Biochemist: The target is the sulfur carrier subunit of molybdopterin synthase from Gammaproteobacteria: MARIVFLAAQRRFTGGCHEMHATVRDFRGVVAAVRERFPEFPESELLGCSVAIDGEIVNRPWLEPIGADSELIFVARIGAG

The starting binder is an antibody Fv: VH: QVQLVQSGAEVKKPGSSVKVSCKASGGSFRSYALSWVRQAPGQGLEWMGWILPGYGVTNYAQKFQGRVIITADESSNTAYMELNSLKSEDTAVYYCAKNSRRLDREGGTYNSSILEIWGQGTMVTVSS VL: DIVLTQTPLSLPVSLGDQASISCRSSQSLLDEYDSNRLHWYLQKPGQSPKLLIYKVSNRYSGVPDRFSGSGSGTDFTLKISRVEAEDLGVYFCSQISFFSPSTFGAGTKLELK

Predicted starting complex, target first:
């Protein structure tokens, strides 16, 4: 399963959970899985992030392919600066 | 394509610190993680940690936690690895390497990270 | 941590020989999509490691057809069909993770008899 890691900025929406695992094929699937697990996590916060996926930064990861063992970390809001 | 150039060889005494630099060119410095890997003489490779440049996010191998500090300076496209409280067993070549994603040859799904591009290495010798 | 065990540690050859190097993982590297995250590097004398094969069998750009990789789960093999002088050096298998520790085999030195 893909491993999804949350930094301090995101953990306010996950009740302090640091990570989750999900079977997903693209980033849209990641967003759906996160929101199913943490319903209070706003979709705008997830879609507005830059994401490190397997060591590469993706700024707009919408349909970005996600492998079976991919490792993701949400790092920054896109355009928030 | 990305190229990584590291600082020159260093000789250090036990108990001191070393700071190795890794300058990146030919790409976007914020677009990938940089890992640090070391190799003692005649030995295998040992992963030390990585940084996401510009974001300040780091991950350290437990063995080096508390002794290693990895930083990056976006203005110079340079990452740094500092190792403190040096011991003779820290004598090694220290490499920086670029993390990348790769598709399968058959066009499969993106998988795990690889260390695609390596610096030339920096010899650090710790002796009394 | 995932331990990778390479055999042999030293492999003396003559030019033109076939060479075979084994890597065994302490844990299965097979994922849910039947893919394995096992990679091979070559370190020539005095040089940094260079990526040779990624995900078991995919040759990196510029790697000759004489290199092939195979295996699944815990057992993996790198083969060189006809050893050339430029192939001499140390071969490492690896698994690279982003959040978990990346690990490497101890290396196999391919050297002339």
């Amino acid at each position: 399963m893909a491993r999804i890691v949350f930094l301090a900025a995101q953990r306010r929406f996950t009740g302090g959970c640091h990570e989750m695992h999900a079977t997903v094929r693209d980033f849209r699937g990641v967003v759906a899985a996160v929101r199913e697990r943490f319903p209070e996590f706003p979709e705008s916060e997830l879609l507005g992030c830059s994401v490190a996926i397997d060591g590469e930064i993706v700024n707009r990861p919408w349909l970005e392919p996600i492998g079976a063992d991919s490792e993701l970390i949400f790092v920054a809001r896109i355009g928030a600066g | 394509q990305v190229q990584l150039v590291q600082s020159g060889a260093e000789v250090k005494k036990p108990g001191s610190s070393v700071k190795v630099s890794c300058k990146a060119s030919g790409g976007s410095f914020r677009s990938y993680a940089l890992s640090w890997v070391r190799q003692a003489p005649g030995q295998g490779l040992e992963w030390m940690g990585w940084i996401l440049p510009g974001y300040g996010v780091t991950n350290y191998a437990q063995k080096f936690q508390g002794r290693v500090i990895i930083t990056a300076d976006e203005s110079s496209n340079t990452a740094y690895m500092e190792l403190n409280s040096l011991k003779s067993e820290d004598t090694a070549v220290y490499y920086c390497a670029k993390n990348s994603r790769r598709l399968d040859r058959e066009g499969g799904t993106y998988n795990s990270s690889i260390l695609e591009i390596w610096g030339q290495g920096t010899m650090v010798t710790v002796s009394s | 941590d995932i331990v990778l065990t390479q055999t042999p540690l030293s492999l003396p050859v003559s030019l033109g020989d076939q060479a075979s190097i084994s890597c065994r993982s302490s844990q299965s590297l097979l994922d849910e999509y039947d893919s394995n995250r096992l990679h091979w590097y070559l370190q020539k004398p005095g040089q940094s490691p260079k990526l040779l094969i990624y995900k078991v069998s995919n040759r990196y750009s510029g790697v000759p057809d004489r290199f092939s990789g195979s295996g699944s789960g815990t057992d993996f093999t790198l083969k060189i069909s006809r050893v050339e002088a430029e192939d001499l050096g140390v071969y490492f298998c690896s698994q690279i993770s982003f959040f978990s520790p990346s690990t490497f085999g101890a290396g196999t030195k391919l050297e002339l008899k």

Where do they meet?

Structural biologist: At target strands bearing hydrophobic Val5, Ile57 and Ile73, and at neighbouring loops. The site is rich in acids: Asp54, Glu56, Glu64, Asp69 and Glu71. I call antibody residues heavy or light, numbered sequentially along each chain. All structures and binding outcomes here are computer predictions, not measurements.

Biochemist: What happens with heavy Tyr32 to Asp plus light Asp31 to Glu?

Structural biologist: That variant is predicted to bind far worse. In the parent sequence, heavy Tyr32 grazes target Gly55, Glu56 and Ile57, while light Asp31 rests on target Ala68 near Asp69. The variant has no reliable pose. Extra negative charge may be unwelcome, but neither change is isolated.

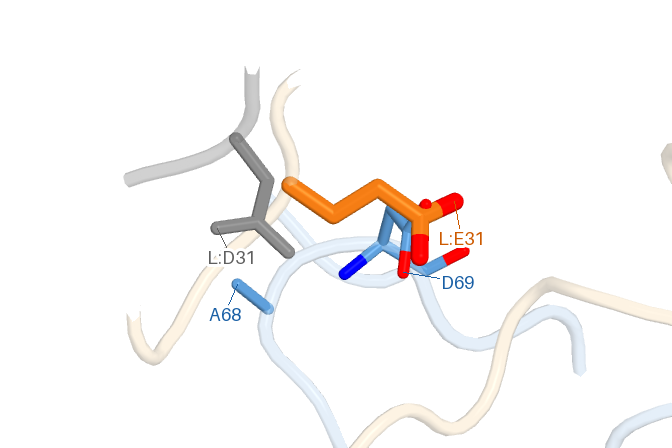
Light Asp31 to Glu, overlaid on the parent pose, with the old side chain gray, the new one orange, and target Ala68 and Asp69 blue. Here and below, any dashes link polar atoms that lie close in one sampled model; a bond that most other predictions lack is treated as absent in the text.

Biochemist: And heavy Ser31 to Pro with heavy Ser100 to Gly?

Structural biologist: The pair is predicted to bind worse. In CDR-H1, heavy Pro31 keeps serine's backbone hydrogen bond with target Ile57 and adds packing, while heavy Gly100 gives up faint contacts with target Asp54 and Glu56. Perhaps more important, heavy Arg101 loses its salt bridge to target Asp54.

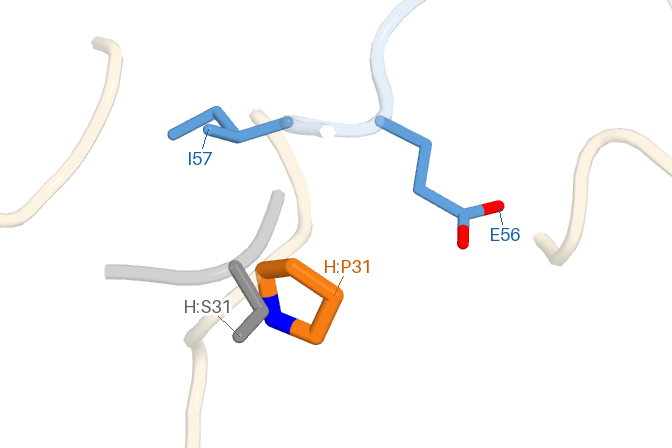
Heavy Ser31 to Pro beside target Glu56 and Ile57.

Biochemist: What about heavy Ser31 to Pro alone?

Structural biologist: Alone, it is predicted to bind far worse. The bond to target Ile57 survives, but heavy Arg101 loses both its bridge to target Asp54 and its backbone bond to Glu56. Proline's rigidity may disturb the adjacent CDR-H3, and the accompanying glycine apparently softens that cost in the previous variant.

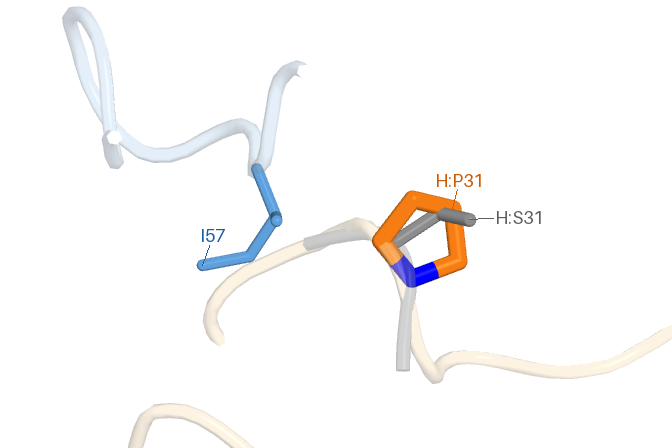
Heavy Ser31 to Pro beside target Ile57.

Biochemist: How does heavy Arg101 to Gln fare?

Structural biologist: It is predicted to bind far worse. This CDR-H3 arginine forms salt bridges with target Asp54 and Glu64 and hydrogen-bonds to the Pro65 backbone. Glutamine yields no dependable pose, probably because a shorter, neutral side chain cannot satisfy that acidic patch.

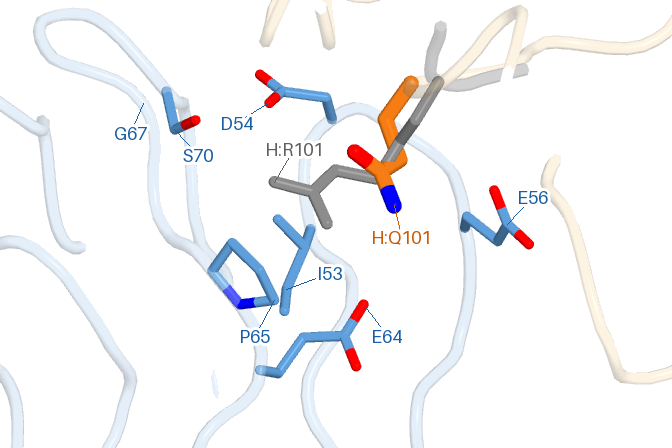
Heavy Arg101 to Gln among target Asp54, Glu56, Glu64 and Pro65.

Biochemist: And heavy Arg101 to Asn with light Phe99 to Asn?

Structural biologist: This too is predicted to bind far worse, and its placement is uncertain. Besides the arginine, it removes a CDR-L3 ring lying against target Val5, Leu72 and Ile73. Losing the arginine could suffice, so the light change's share is unknown.

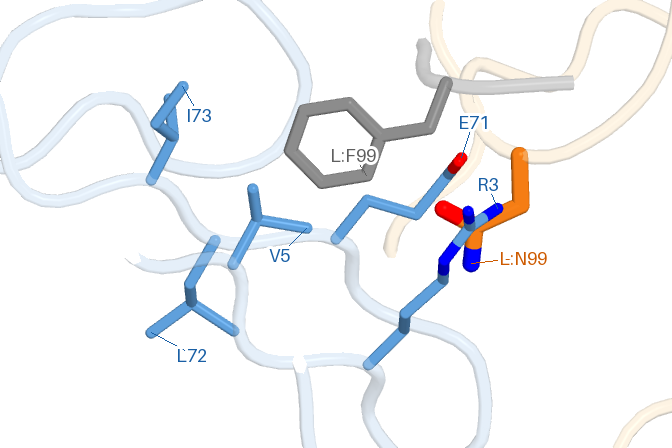
Light Phe99 to Asn, overlaid on the parent pose, near target Val5, Leu72 and Ile73.

Biochemist: What does light Phe99 to Leu do?

Structural biologist: With leucine, the antibody is predicted to bind better. Light Leu99 lets go of target Leu72 but still nestles against Arg3, Val5, Glu71 and Ile73, keeping its backbone bond to Glu71. Heavy Trp50 now reaches target Ile73, suggesting that a smaller hydrophobic group allows a closer fit. This becomes the parent sequence.

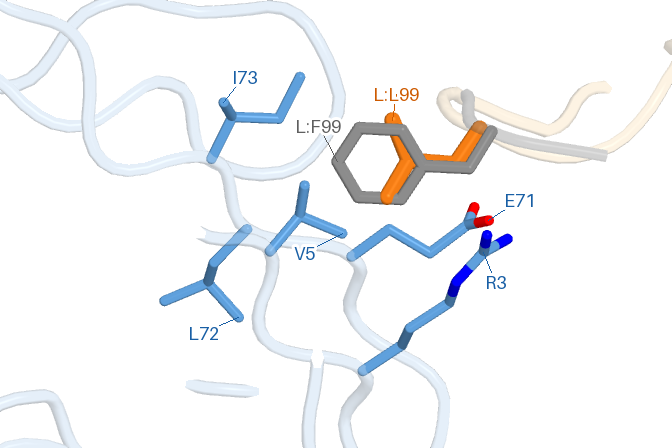
Light Phe99 to Leu with target Arg3, Val5, Glu71, Leu72 and Ile73.

Biochemist: And light Asp31 to Ser with light Phe98 to Met?

Structural biologist: This variant is predicted to bind better. In CDR-L1, light Ser31 replaces a likely repulsion from target Asp69 with a hydrogen bond, although light Arg37 loses its salt bridge there. Light Met98 sheds the ring's contacts with target Ala52 and Ile73 but keeps Asp54, Gly55 and Glu71. Light Ser97 and Ser100 gain hydrogen bonds to target Glu71 and Arg3, respectively. Either change could be responsible, and both enter the parent sequence.

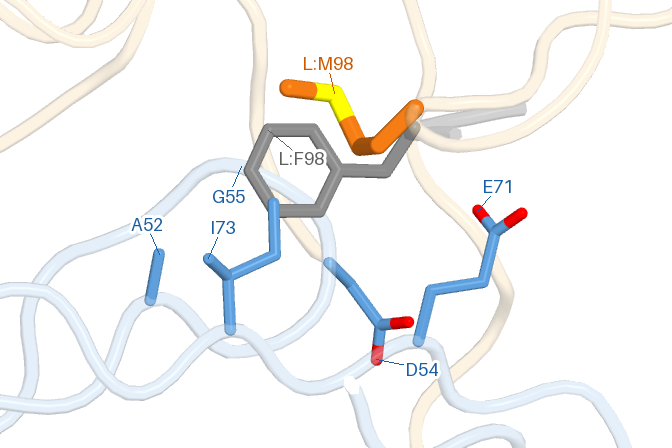
Light Phe98 to Met with target Ala52, Asp54, Gly55, Glu71 and Ile73.

Biochemist: What about heavy Ser113 to Asn?

Structural biologist: Predicted binding is about the same. Both residues touch target Asp54 and hydrogen-bond to its backbone, and gains and losses elsewhere seem to cancel. The parent sequence keeps serine.

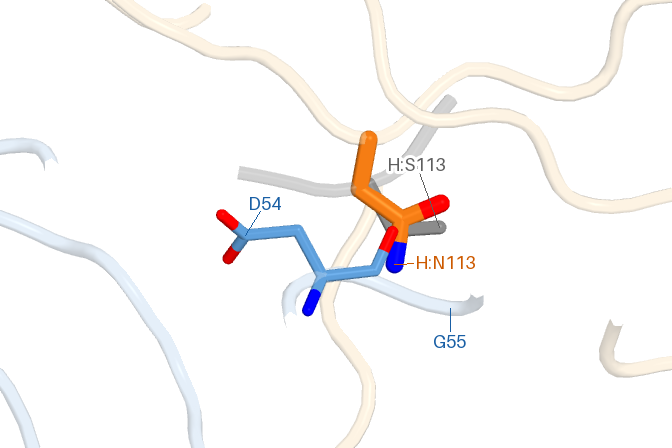
Heavy Ser113 to Asn beside target Asp54 and Gly55.

Biochemist: Heavy Ala33 to Pro?

Structural biologist: That is predicted to bind far worse. The CDR-H1 alanine makes a backbone hydrogen bond with target Gly55. Proline still touches Gly55 but loses the bond, plausibly because it has no amide hydrogen to donate. Heavy Arg101 also loses its bridge to target Asp54.

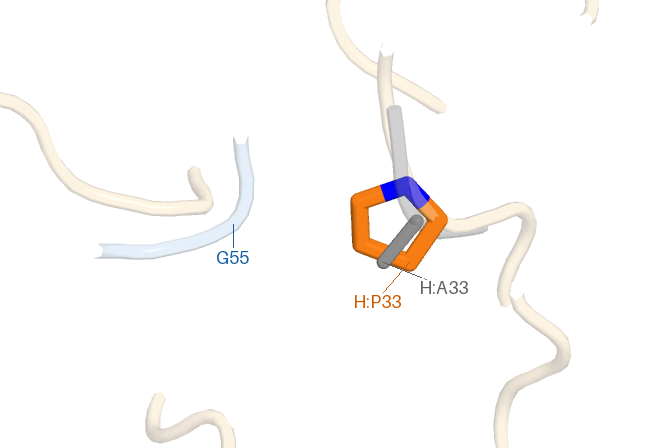
Heavy Ala33 to Pro beside target Gly55.

Biochemist: How about heavy Arg30 to Gln with heavy Ser113 to Ala?

Structural biologist: The prediction hardly moves, so neither is kept. Heavy position 30 only skims target Ile57 either way. Heavy Ala113 still touches target Asp54 without serine's hydrogen bond, which is either dispensable or offset by new contacts around target Arg77 and Ile78.

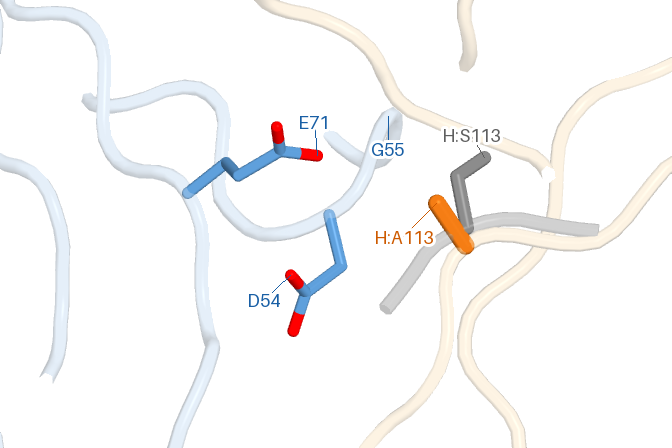
Heavy Ser113 to Ala near target Asp54, Gly55 and Glu71.

Biochemist: And heavy Ser112 to Ala?

Structural biologist: It is predicted to bind about as well as the parent sequence, which stands. Either residue only brushes target Asp54, so the hydroxyl seems to contribute little.

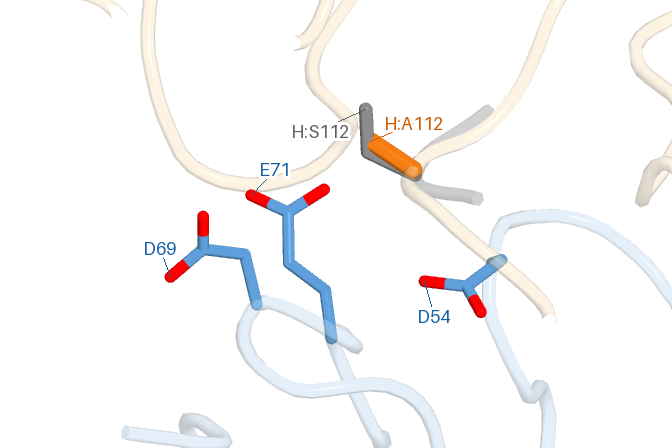
Heavy Ser112 to Ala with target Asp54, Asp69 and Glu71.

Biochemist: What comes of heavy Asn99 to Ile?

Structural biologist: Expected binding is essentially unchanged, and asparagine stays. It sits at the fringe of target Gly55 and Glu56, and isoleucine remains similarly marginal, apparently finding no hydrophobic partner.

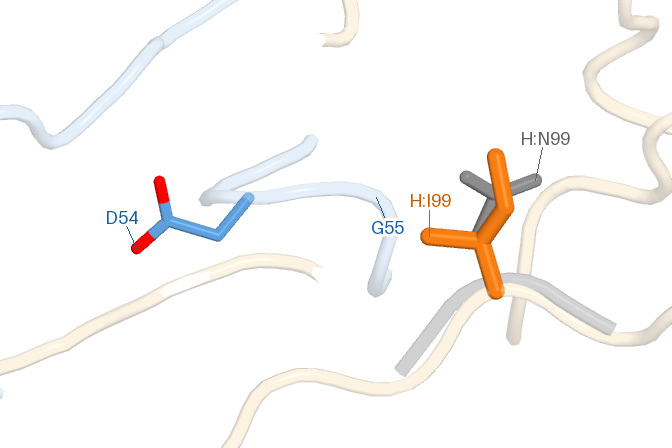
Heavy Asn99 to Ile near target Asp54 and Gly55.

Biochemist: And heavy Ser100 to Asn with light Ser31 to Arg?

Structural biologist: The combination is predicted to bind worse. Light Arg31 trades serine's hydrogen bond for a salt bridge with target Asp69, while heavy Asn100, like serine, scarcely reaches target Asp54 and Glu56. These contacts don't explain the decline or show which change causes it.

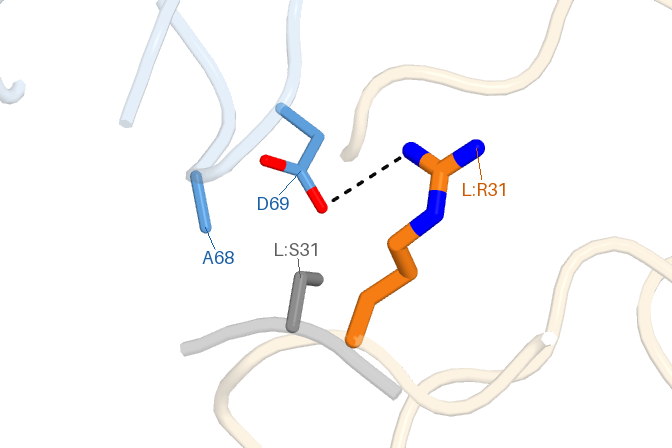
Light Ser31 to Arg beside target Ala68 and Asp69.

Biochemist: What about heavy Tyr32 to Arg?

Structural biologist: It is predicted to bind far worse. Like tyrosine, arginine only grazes target Gly55 and Glu56, forming no salt bridge, and heavy Arg101 loses its backbone bond to target Glu56. Since the variant with aspartate here also suffers, the ring may help hold the loops in shape.

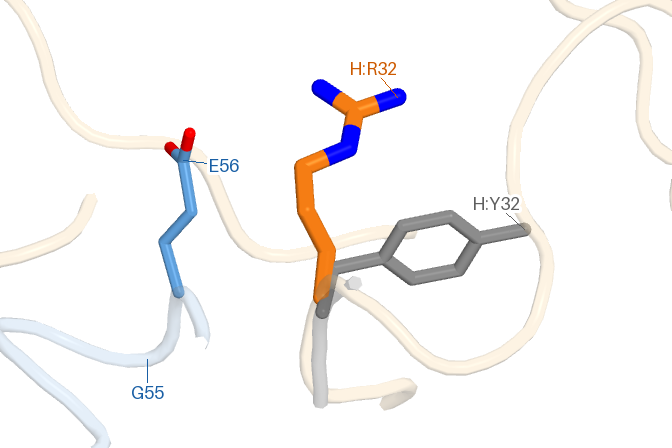
Heavy Tyr32 to Arg near target Gly55 and Glu56.

Biochemist: Light Tyr33 to Gln?

Structural biologist: Modelled binding stays roughly level. Tyrosine lies against target Arg25 and hydrogen-bonds to it, whereas glutamine touches Gly67 and bonds to the Ala68 backbone. It looks like an even trade, and the parent sequence retains tyrosine.

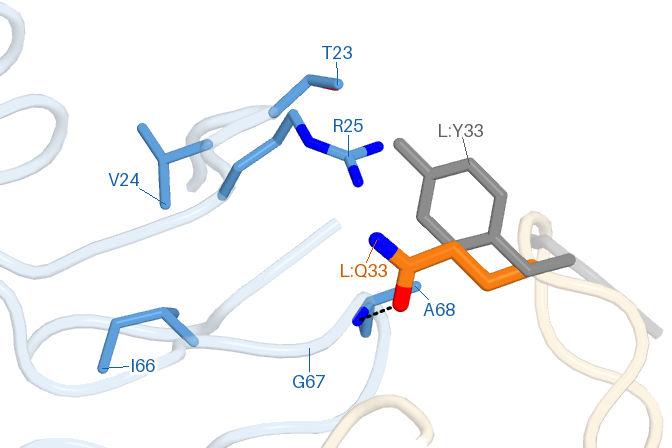
Light Tyr33 to Gln with target Arg25, Gly67 and Ala68.

Biochemist: And heavy Ser31 to Trp with light Leu99 to Phe?

Structural biologist: This variant is predicted to bind about equally and is not adopted. Heavy Trp31 preserves the backbone bond with target Ile57 and adds packing on Ile57 and Asn59. Light Phe99 regains target Leu72, while heavy Trp50 loses target Ile73. Given leucine's earlier advantage, tryptophan may be compensating, but no variant isolates it.

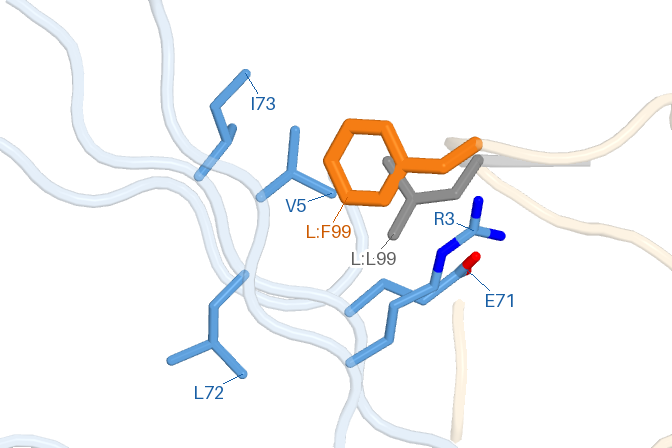
Light Leu99 to Phe with target Arg3, Val5, Glu71, Leu72 and Ile73.

Biochemist: What does heavy Tyr110 to His do?

Structural biologist: It makes little difference to predicted binding, so tyrosine stays. In this parent sequence the tyrosine has no consistent target contact, and histidine merely skims target Gly67.

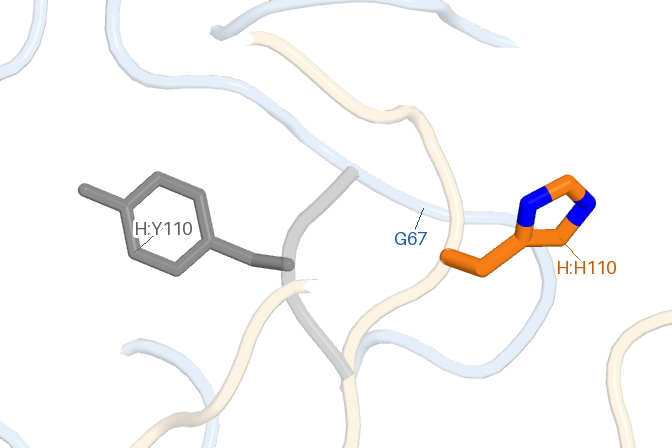
Heavy Tyr110 to His near target Gly67, with the parent overlaid on the variant's pose.

Biochemist: And light Leu99 to Asp?

Structural biologist: With aspartate, it is predicted to bind far worse. It gains a salt bridge to target Arg3 but abandons Val5 and Ile73 and puts a negative charge beside Glu71. Light Ser100 also loses its bond to target Arg3. The new ion pair apparently cannot repay those costs.

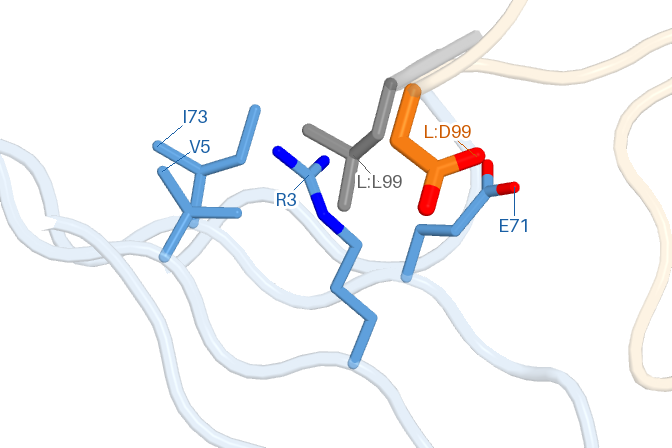
Light Leu99 to Asp with target Arg3, Val5, Glu71 and Ile73.

Biochemist: Which sequence comes out best overall?

Structural biologist: The one carrying light Asp31 to Ser, Phe98 to Met and Phe99 to Leu, with the heavy chain unchanged. It is predicted to bind far better than the start, with a confidently modelled interface: VH: QVQLVQSGAEVKKPGSSVKVSCKASGGSFRSYALSWVRQAPGQGLEWMGWILPGYGVTNYAQKFQGRVIITADESSNTAYMELNSLKSEDTAVYYCAKNSRRLDREGGTYNSSILEIWGQGTMVTVSS VL: DIVLTQTPLSLPVSLGDQASISCRSSQSLLSEYDSNRLHWYLQKPGQSPKLLIYKVSNRYSGVPDRFSGSGSGTDFTLKISRVEAEDLGVYFCSQISMLSPSTFGAGTKLELK

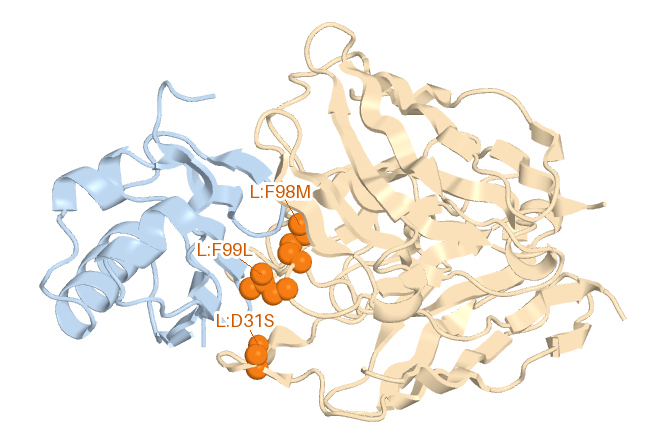
The final complex, with the target pale blue, the antibody pale orange and side chains differing from the start as orange spheres.

Biochemist: So what does this target want from a binder?

Structural biologist: The predictions favor arginine at heavy 101, pairing with target Asp54 and Glu64, and backbone hydrogen bonds from heavy 31 and 33 to target Ile57 and Gly55. At light 99 they favor a hydrophobic side chain, preferably leucine, over target Val5 and Ile73. Small, neutral serine at light 31 and flexible methionine at light 98 are favored as a pair. Heavy 30, 99, 110, 112 and 113 and light 33 tolerate the changes tried.

They disfavor proline at heavy 31 or 33, a charged replacement for heavy Tyr32, a neutral amide at heavy 101 and aspartate at light 99. Even on this charged surface, a new salt bridge does not guarantee better predicted binding.